User: The target is an SMI1/KNR4 family protein from an uncultured Oscillibacter species. What does the site for my nanobody look like?

Target sequence: MDYLNWIQKMVTVRDEMRSLDSEKLYRYYPPNKGCSAEDIFQVENRLKITMDSQYAEFLKCADGWREFFASISLLGTRELISGPDMEMAKELLKIVHPLNPQLGFAEDELLPIAVDEVGACFFVITPPINGENGEVIWFAGQEVERYDSFDRFLSAILQYNIDDLEESFKGQESK

Starting nanobody: DVQLQASGGGSVQAGGSLRLSCVASQNTLLFLEMGWYRQVPGSQRERVALIKGRKIVYAGSVEGRFTISRDNAKNSIYLQMNNLKPEDSAVYYCRALLPRHYWGQGTQVTVSS

Co-folded model of the target and the binder:
Amino acid sequence: MDYLNWIQKMVTVRDEMRSLDSEKLYRYYPPNKGCSAEDIFQVENRLKITMDSQYAEFLKCADGWREFFASISLLGTRELISGPDMEMAKELLKIVHPLNPQLGFAEDELLPIAVDEVGACFFVITPPINGENGEVIWFAGQEVERYDSFDRFLSAILQYNIDDLEESFKGQESK
Amino acid sequence: DVQLQASGGGSVQAGGSLRLSCVASQNTLLFLEMGWYRQVPGSQRERVALIKGRKIVYAGSVEGRFTISRDNAKNSIYLQMNNLKPEDSAVYYCRALLPRHYWGQGTQVTVSS
Repeated sequence: MDYLNWIQKMVTVRDEMRSLDSEKLYRYYPPNKGCSAEDIFQVENRLKITMDSQYAEFLKCADGWREFFASISLLGTRELISGPDMEMAKELLKIVHPLNPQLGFAEDELLPIAVDEVGACFFVITPPINGENGEVIWFAGQEVERYDSFDRFLSAILQYNIDDLEESFKGQESK
Repeated sequence: DVQLQASGGGSVQAGGSLRLSCVASQNTLLFLEMGWYRQVPGSQRERVALIKGRKIVYAGSVEGRFTISRDNAKNSIYLQMNNLKPEDSAVYYCRALLPRHYWGQGTQVTVSS
């Protein structure tokens, strides 16, 4: 996936949304500056994980993105190591994990990568296995949806932003 | 798949009241946002009232006259519309975000002077 092109499309959609959002229902943060390979290494070392390669390559383009869709923030290398978003996501995962025995992953195998402002939902990525990228799982009390890869998750997030712009701000049907 | 069913529209005279209902096929506590929008043909869809987490937001044109509420036991949200004006005439839609958009079919509100 071309992550810089994806970022540009996201920025374009969210800039237009900002111009139409007279009620200021959302906040519009820019993506964070991309991280280094050393930043990825530090996350892997501190968390004792192998980071998904798509997620890691994306973070080198944008190291997290606060509220990149509604109130949902994508976690970057700094948020992955510590902070209130990761703390909240881990607390939610402790609650949700035993309620979903069919997941096929231990709690500590699931890495939170996105969380909403008040903890209504959060997203995890599964570990890469046998050279395959992990899946992204959306939790809102239970599993709501699963994306076959981080790239598929990014494509969905862009589409959700496009749909929000077209349907909620312009009054047009999506697609 | 999430389904939303909106009802409660109708015709009233100016100064009257209506109560709109939206029933969801899923527990409404799971949604990031739920709310009401309205549209007059040929115009952009207008946000009327929104529940976002614990926060409620109203469009300035309806603040003090409209009240959004949630009944979790019935998987429903409501829009109590008081002191209706002719400019409130529109098709009203309920919406849920999870993170996809889900829209109910519209319900017509007509306010005559």

Model: The target site spans strands bearing Ile72, Cys121, Trp138 and Val144, loops around Leu25 and Ala140, and a helical stretch with acidic Asp164 and Glu167. Numbering is sequential along each chain, not by an antibody scheme. All structures and outcomes here come from comparing computed models of the complex, and none is measured.

User: Is R54Q bad news for binding?

Model: It is predicted to be neither good nor bad. Binder Arg54, in CDR2, only grazes target Val118, and glutamine finds no lasting contact, so there seems to be little to lose. The starting nanobody remains the template, meaning the best design so far, on which each candidate is built.

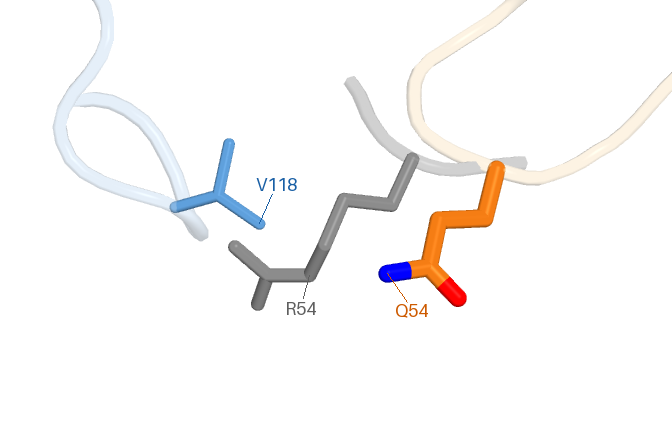
R54Q beside target Val118, with the old side chain gray, the new one orange and target residues blue. Only one of the repeated predictions is pictured each time, with dashes for its possible hydrogen bonds; only those that persist from model to model count as bonds in the text.

User: Does K52M strengthen or weaken the complex?

Model: It does neither in the prediction. In CDR2, Lys52 rests against target Ser71, while methionine lies against target Tyr26. Trading one contact for another apparently comes out even, and the template keeps lysine.

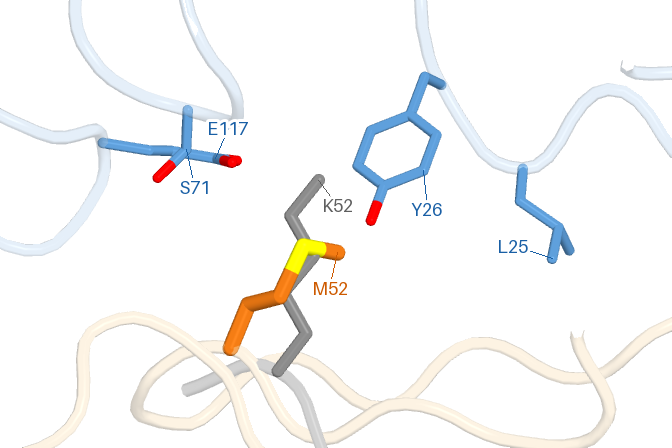
K52M with target Leu25, Tyr26, Ser71 and Glu117.

User: Comment on whether T28N favours or disfavours binding.

Model: It favours predicted binding. Thr28 in CDR1 has no stable partner, whereas asparagine brushes the target loop of Ala140, Gly141 and Gln142. Nearby, binder Leu30 gains packing against target Ala120. Further off, among other shifts, binder Arg47 moves its salt bridge from target Asp21 to Glu23. Asparagine's own contacts are so light that it may act by settling CDR1. This candidate becomes the template.

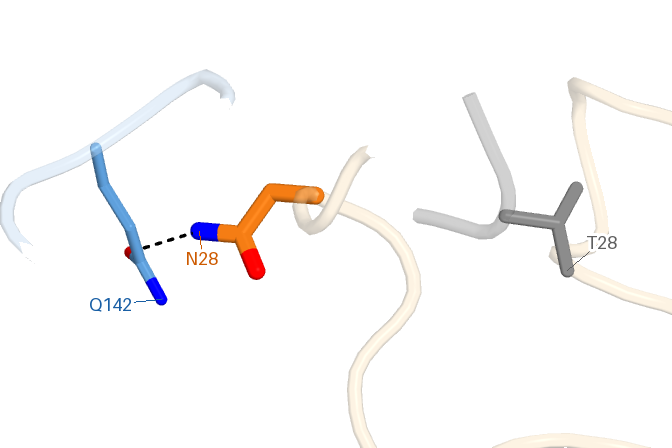
T28N near target Gln142, with the old binder laid onto the new pose.

User: I need a binder at least as good as the template. Does L32R clear that bar?

Model: No, it is predicted to fall short. Leu32 in CDR1 nestles against target Ile72, Asp116 and Cys121. Arginine keeps these neighbours and even adds a salt bridge to Asp116 and a hydrogen bond to target Ser71. The contacts alone don't explain the decline, but burying a long, charged side chain in a partly nonpolar pocket may cost more than those bonds repay.

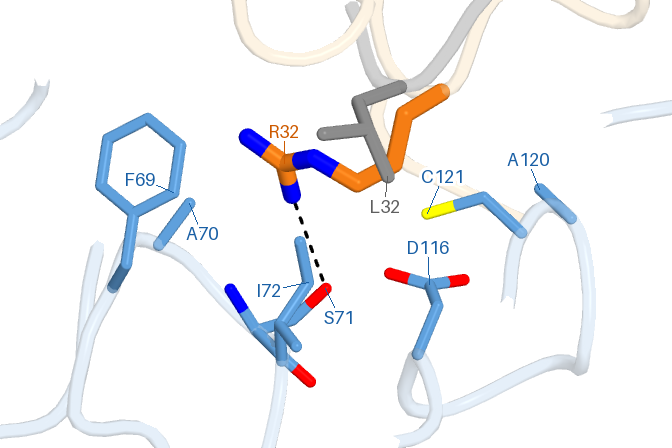
L32R among target Ser71, Ile72, Asp116, Cys121 and their neighbours.

User: Relative to the template, is V57L a tighter or a looser binder?

Model: Neither, as its predicted affinity is about the same. Val57 in CDR2 sits against target Leu25, which the longer leucine only skims. The extra carbon buys no better fit, so valine stays.

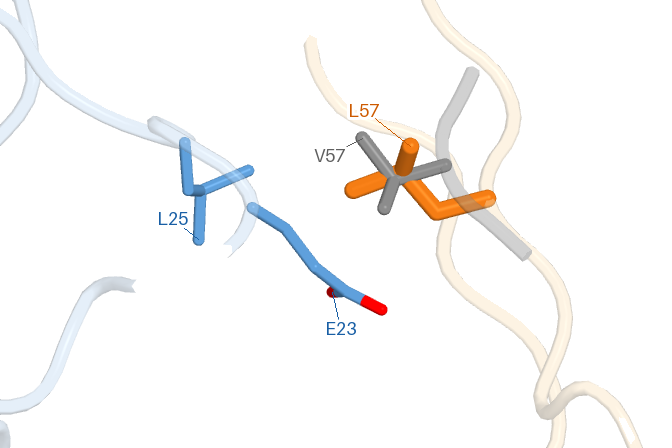
V57L beside target Glu23 and Leu25.

User: Is L98Y predicted to improve on the template?

Model: No, it is a large step backward. Leu98 in CDR3 covers a hydrophobic patch formed by target Trp138, Ala140 and Val144. Tyrosine retains the last two but loses Trp138. Its flat, hydroxyl-tipped ring probably suits this surface less well than a branched aliphatic chain does.

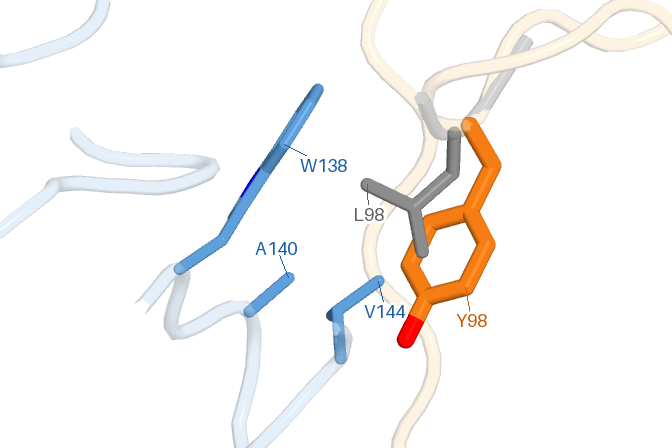
L98Y with target Trp138, Ala140 and Val144.

User: Is N28L bad news for binding?

Model: Yes, according to the prediction. Leucine gives up asparagine's light touch on target Ala140, Gly141 and Gln142, and binder Leu30 comes away from target Ala120. This fits the idea that Asn28 helps position its loop, and the template keeps it.

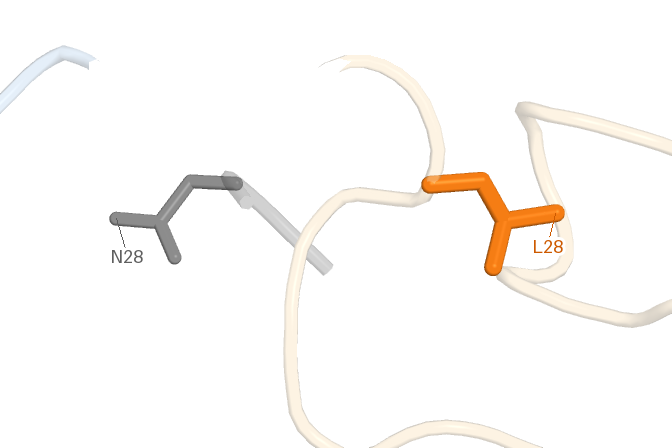
N28L with the old binder laid onto the new pose and no target residue close enough to draw.

User: Does R54Y+V57Y strengthen or weaken the complex?

Model: It strengthens the modelled complex. Binder Arg54 has no persistent contact in the template, but Tyr54 leans on target Val118, while Tyr57 takes over valine's packing against target Leu25. Binder Leu30 also reaches target Gly141, although binder Leu50 and Lys52 lose their packing with Leu25. Broad rings plausibly cover these nonpolar loop residues well. Neither tyrosine is tried alone, so the credit belongs to the pair, and both enter the template.

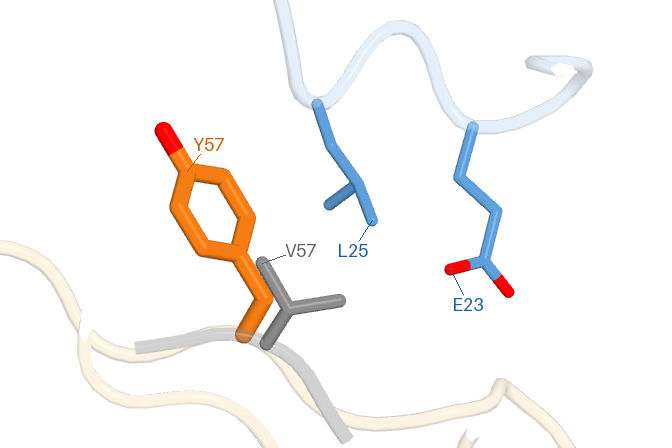
V57Y, one of the two substitutions, beside target Glu23 and Leu25.

User: Does N28D+L98Y favour or disfavour binding?

Model: It disfavours binding in the model. Binder Asp28 loses asparagine's faint contact with target Ala140 and Gly141, and binder Leu30 lets go of both as well. Tyr98 does reach target Trp138 this time, along with Ala140 and Val144, but binder Pro99 parts from target Tyr160. Tyrosine is suspect from its earlier showing, though the blame cannot be divided here. Neither substitution is kept.

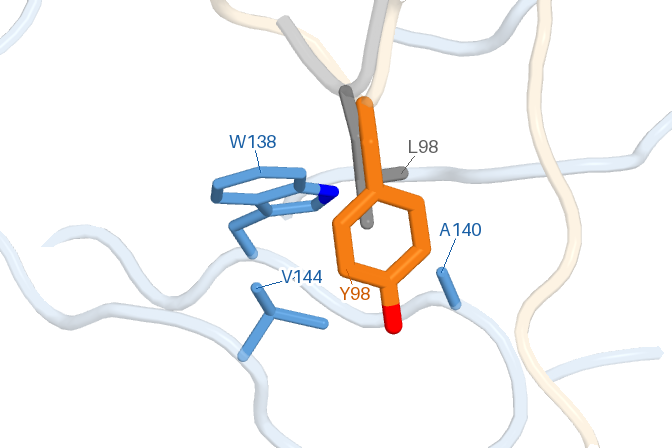
L98Y, one of the two substitutions, with target Trp138, Ala140 and Val144.

User: Does L32V at least match the template?

Model: No, it is predicted to fall far short. Where leucine fits closely against target Ile72, Asp116 and Cys121, valine only grazes the pocket lining, and is probably too short to fill it. Hydrogen bonds from binder Arg45 and His101 to the target backbone also disappear.

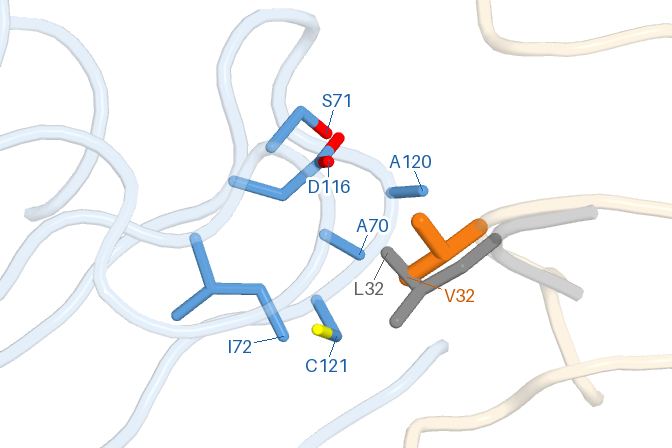
L32V among target Ala70, Ser71, Ile72, Asp116, Ala120 and Cys121.

User: Is N28T+L30I tighter or looser than the template?

Model: Looser, by prediction. Restoring threonine removes the light contacts of binder Asn28. Binder Leu30 spans target Ala120, Ala140 and Gly141, whereas isoleucine holds only Ala140. Branching next to the backbone may hinder a close approach to these small residues, but losing Asn28 could account for the result by itself. The template is unchanged.

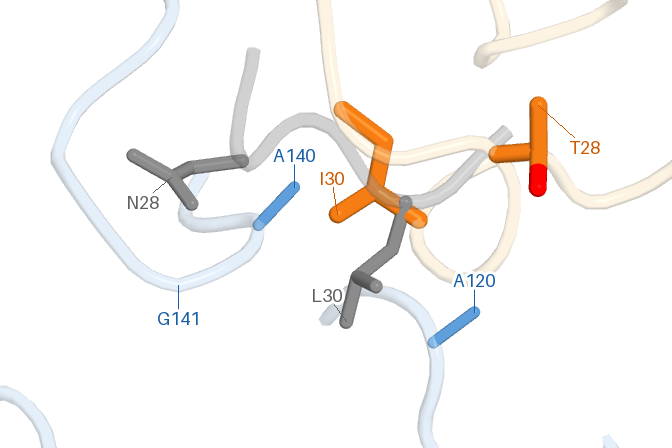
N28T+L30I with target Ala120, Ala140 and Gly141.

User: Is P99N expected to be an improvement?

Model: Yes, it is a predicted improvement. Pro99 in CDR3 touches target Phe69, Trp138 and Tyr160. Asparagine keeps the last two, adds target Val144 and forms a hydrogen bond with target Glu145. CDR1 gains too: Gln26 hydrogen bonds to target Gln142, Leu30 makes a backbone hydrogen bond with target Ala140, and Leu32 picks up Phe69. Removing proline's rigid ring may let both loops seat better. Asn99 joins the template.

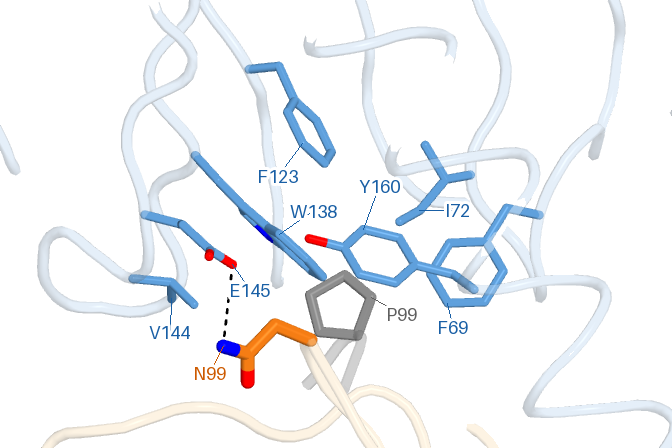
P99N with target residues including Phe69, Trp138, Val144, Glu145 and Tyr160.

User: Is Q26H bad news for binding?

Model: No, the predicted effect is neutral. Histidine drops the hydrogen bond from binder Gln26 to target Gln142 and finds no replacement. That bond seems to be worth little, as is common when water can satisfy both partners. Gln26 stays.

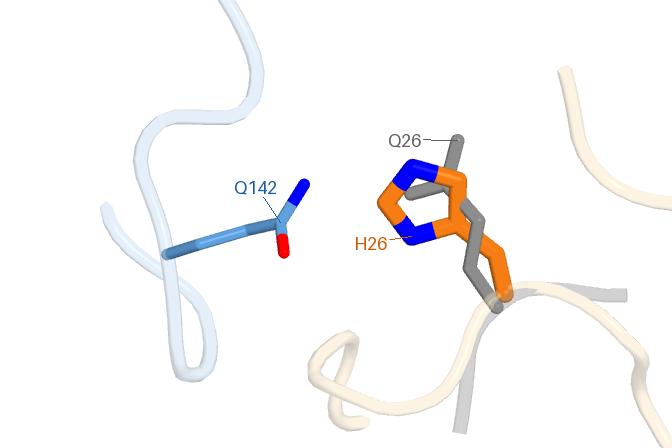
Q26H near target Gln142.

User: Does N99L strengthen or weaken the complex?

Model: It is predicted to weaken it. Leucine lies against target Trp138 and Glu145, but its side chain cannot hydrogen bond, and it loses asparagine's contacts with target Val144 and Tyr160. Binder Leu32 also slips off target Phe69. Despite the aromatic neighbours, a greasier residue seems to fit less well, so Asn99 remains.

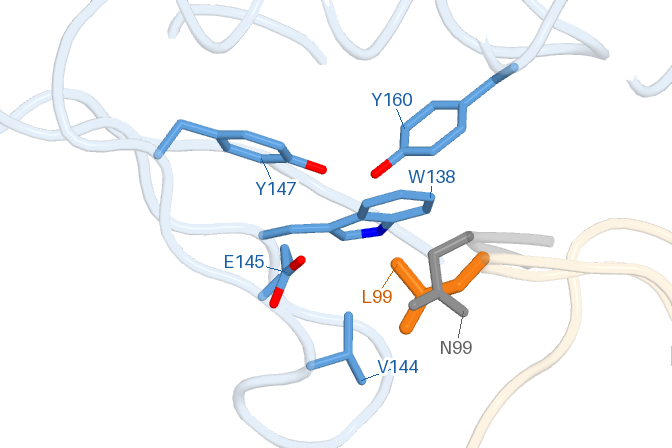
N99L with target Trp138, Val144, Glu145, Tyr147 and Tyr160.

User: Comment on whether L32W favours or disfavours binding.

Model: It strongly disfavours predicted binding. Leucine contacts target Phe69, Ile72, Asp116 and Cys121, and tryptophan exchanges all of that for Ala70. Nearby binder residues suffer too, with Leu30 losing its packing against target Ala120 and Glu33 against target Tyr26. The indole ring is probably too bulky for the pocket.

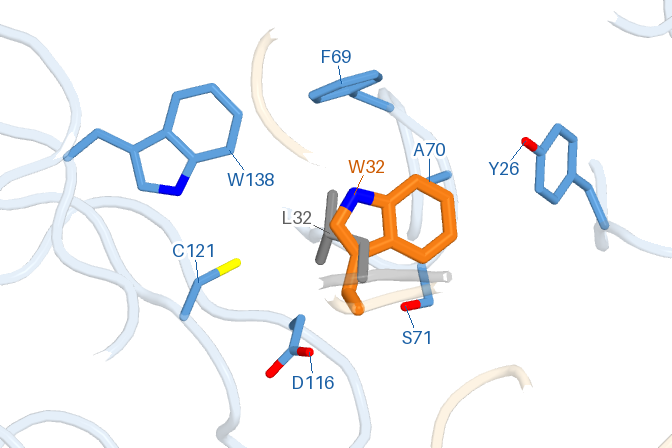
L32W with target residues including Tyr26, Phe69, Ala70, Asp116 and Cys121.

User: I still need something at least as good as the template. Does R95V qualify?

Model: Yes, and it is predicted to surpass it. Arg95 in CDR3 makes a salt bridge with target Asp164 and a hydrogen bond with target Ser168, while valine has no lasting target contact. Those losses don't explain a gain. However, binder His101 now hydrogen bonds to Ser168, so removing arginine may give it room against the helix. Val95 goes into the template.

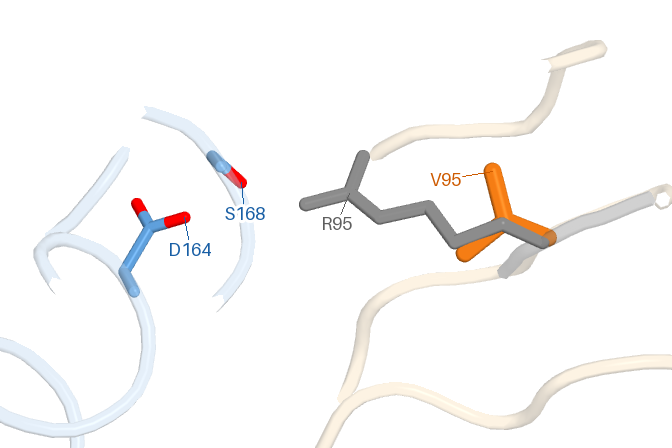
R95V near target Asp164 and Ser168.

User: Relative to that template, is N99I tighter or looser?

Model: Much looser, in the prediction. Isoleucine touches target Trp138, Val144 and Tyr160 just as asparagine does, so its own contacts leave the drop unexplained. Elsewhere, binder Leu98 loses target Ala140, and the hydrogen bond to target Glu167 passes from binder Trp103 to His101. A side chain branched so near the backbone may distort CDR3. Asparagine stays.

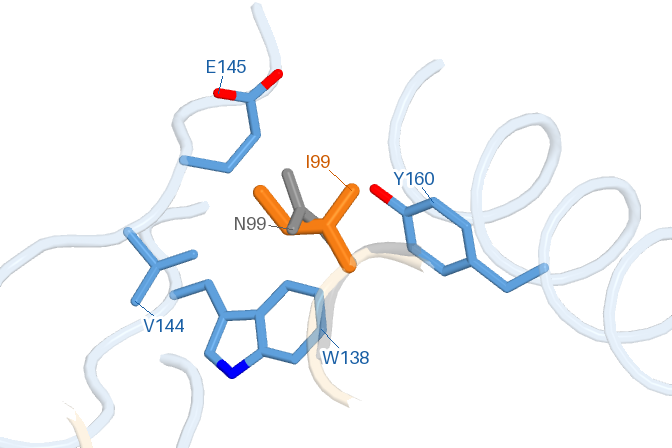
N99I with target Trp138, Val144, Glu145 and Tyr160.

User: Which design is best overall?

Model: The one carrying T28N+R54Y+V57Y+R95V+P99N. It is predicted to bind far better than the starting nanobody, and its interface is modelled with confidence.

Final sequence: DVQLQASGGGSVQAGGSLRLSCVASQNNLLFLEMGWYRQVPGSQRERVALIKGYKIYYAGSVEGRFTISRDNAKNSIYLQMNNLKPEDSAVYYCVALLNRHYWGQGTQVTVSS

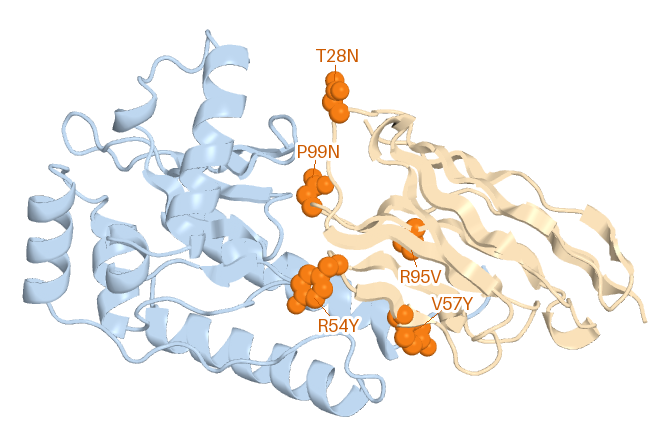
The whole final complex, with the target pale blue, the binder pale orange and side chains that differ from the start as orange spheres.

User: What does this target want from a binder?

Model: The predictions favour leucines on its nonpolar patches. Binder Leu32 fills the pocket of target Phe69, Ile72, Asp116 and Cys121, and binder Leu98 covers target Trp138, Ala140 and Val144. Binder Leu30 lies across target Ala120, Ala140 and Gly141, though its contribution is never isolated.

Around that core, they favour small, polar asparagine at binder positions 28 and 99, and the tyrosine pair at 54 and 57, facing target Val118 and Leu25. At binder position 95 they prefer valine to arginine, leaving binder His101 and Trp103 to hydrogen bond with the acidic helix. Binder positions 26 and 52 each tolerate the one replacement tried.

The predictions argue against shrinking, enlarging or charging binder residue 32, against tyrosine at 98, and against leucine at 28 or leucine or isoleucine at 99. They also caution against chasing salt bridges, since one candidate gains a bridge and fares worse while another loses one and improves. Fit appears to matter more here than pairing charges.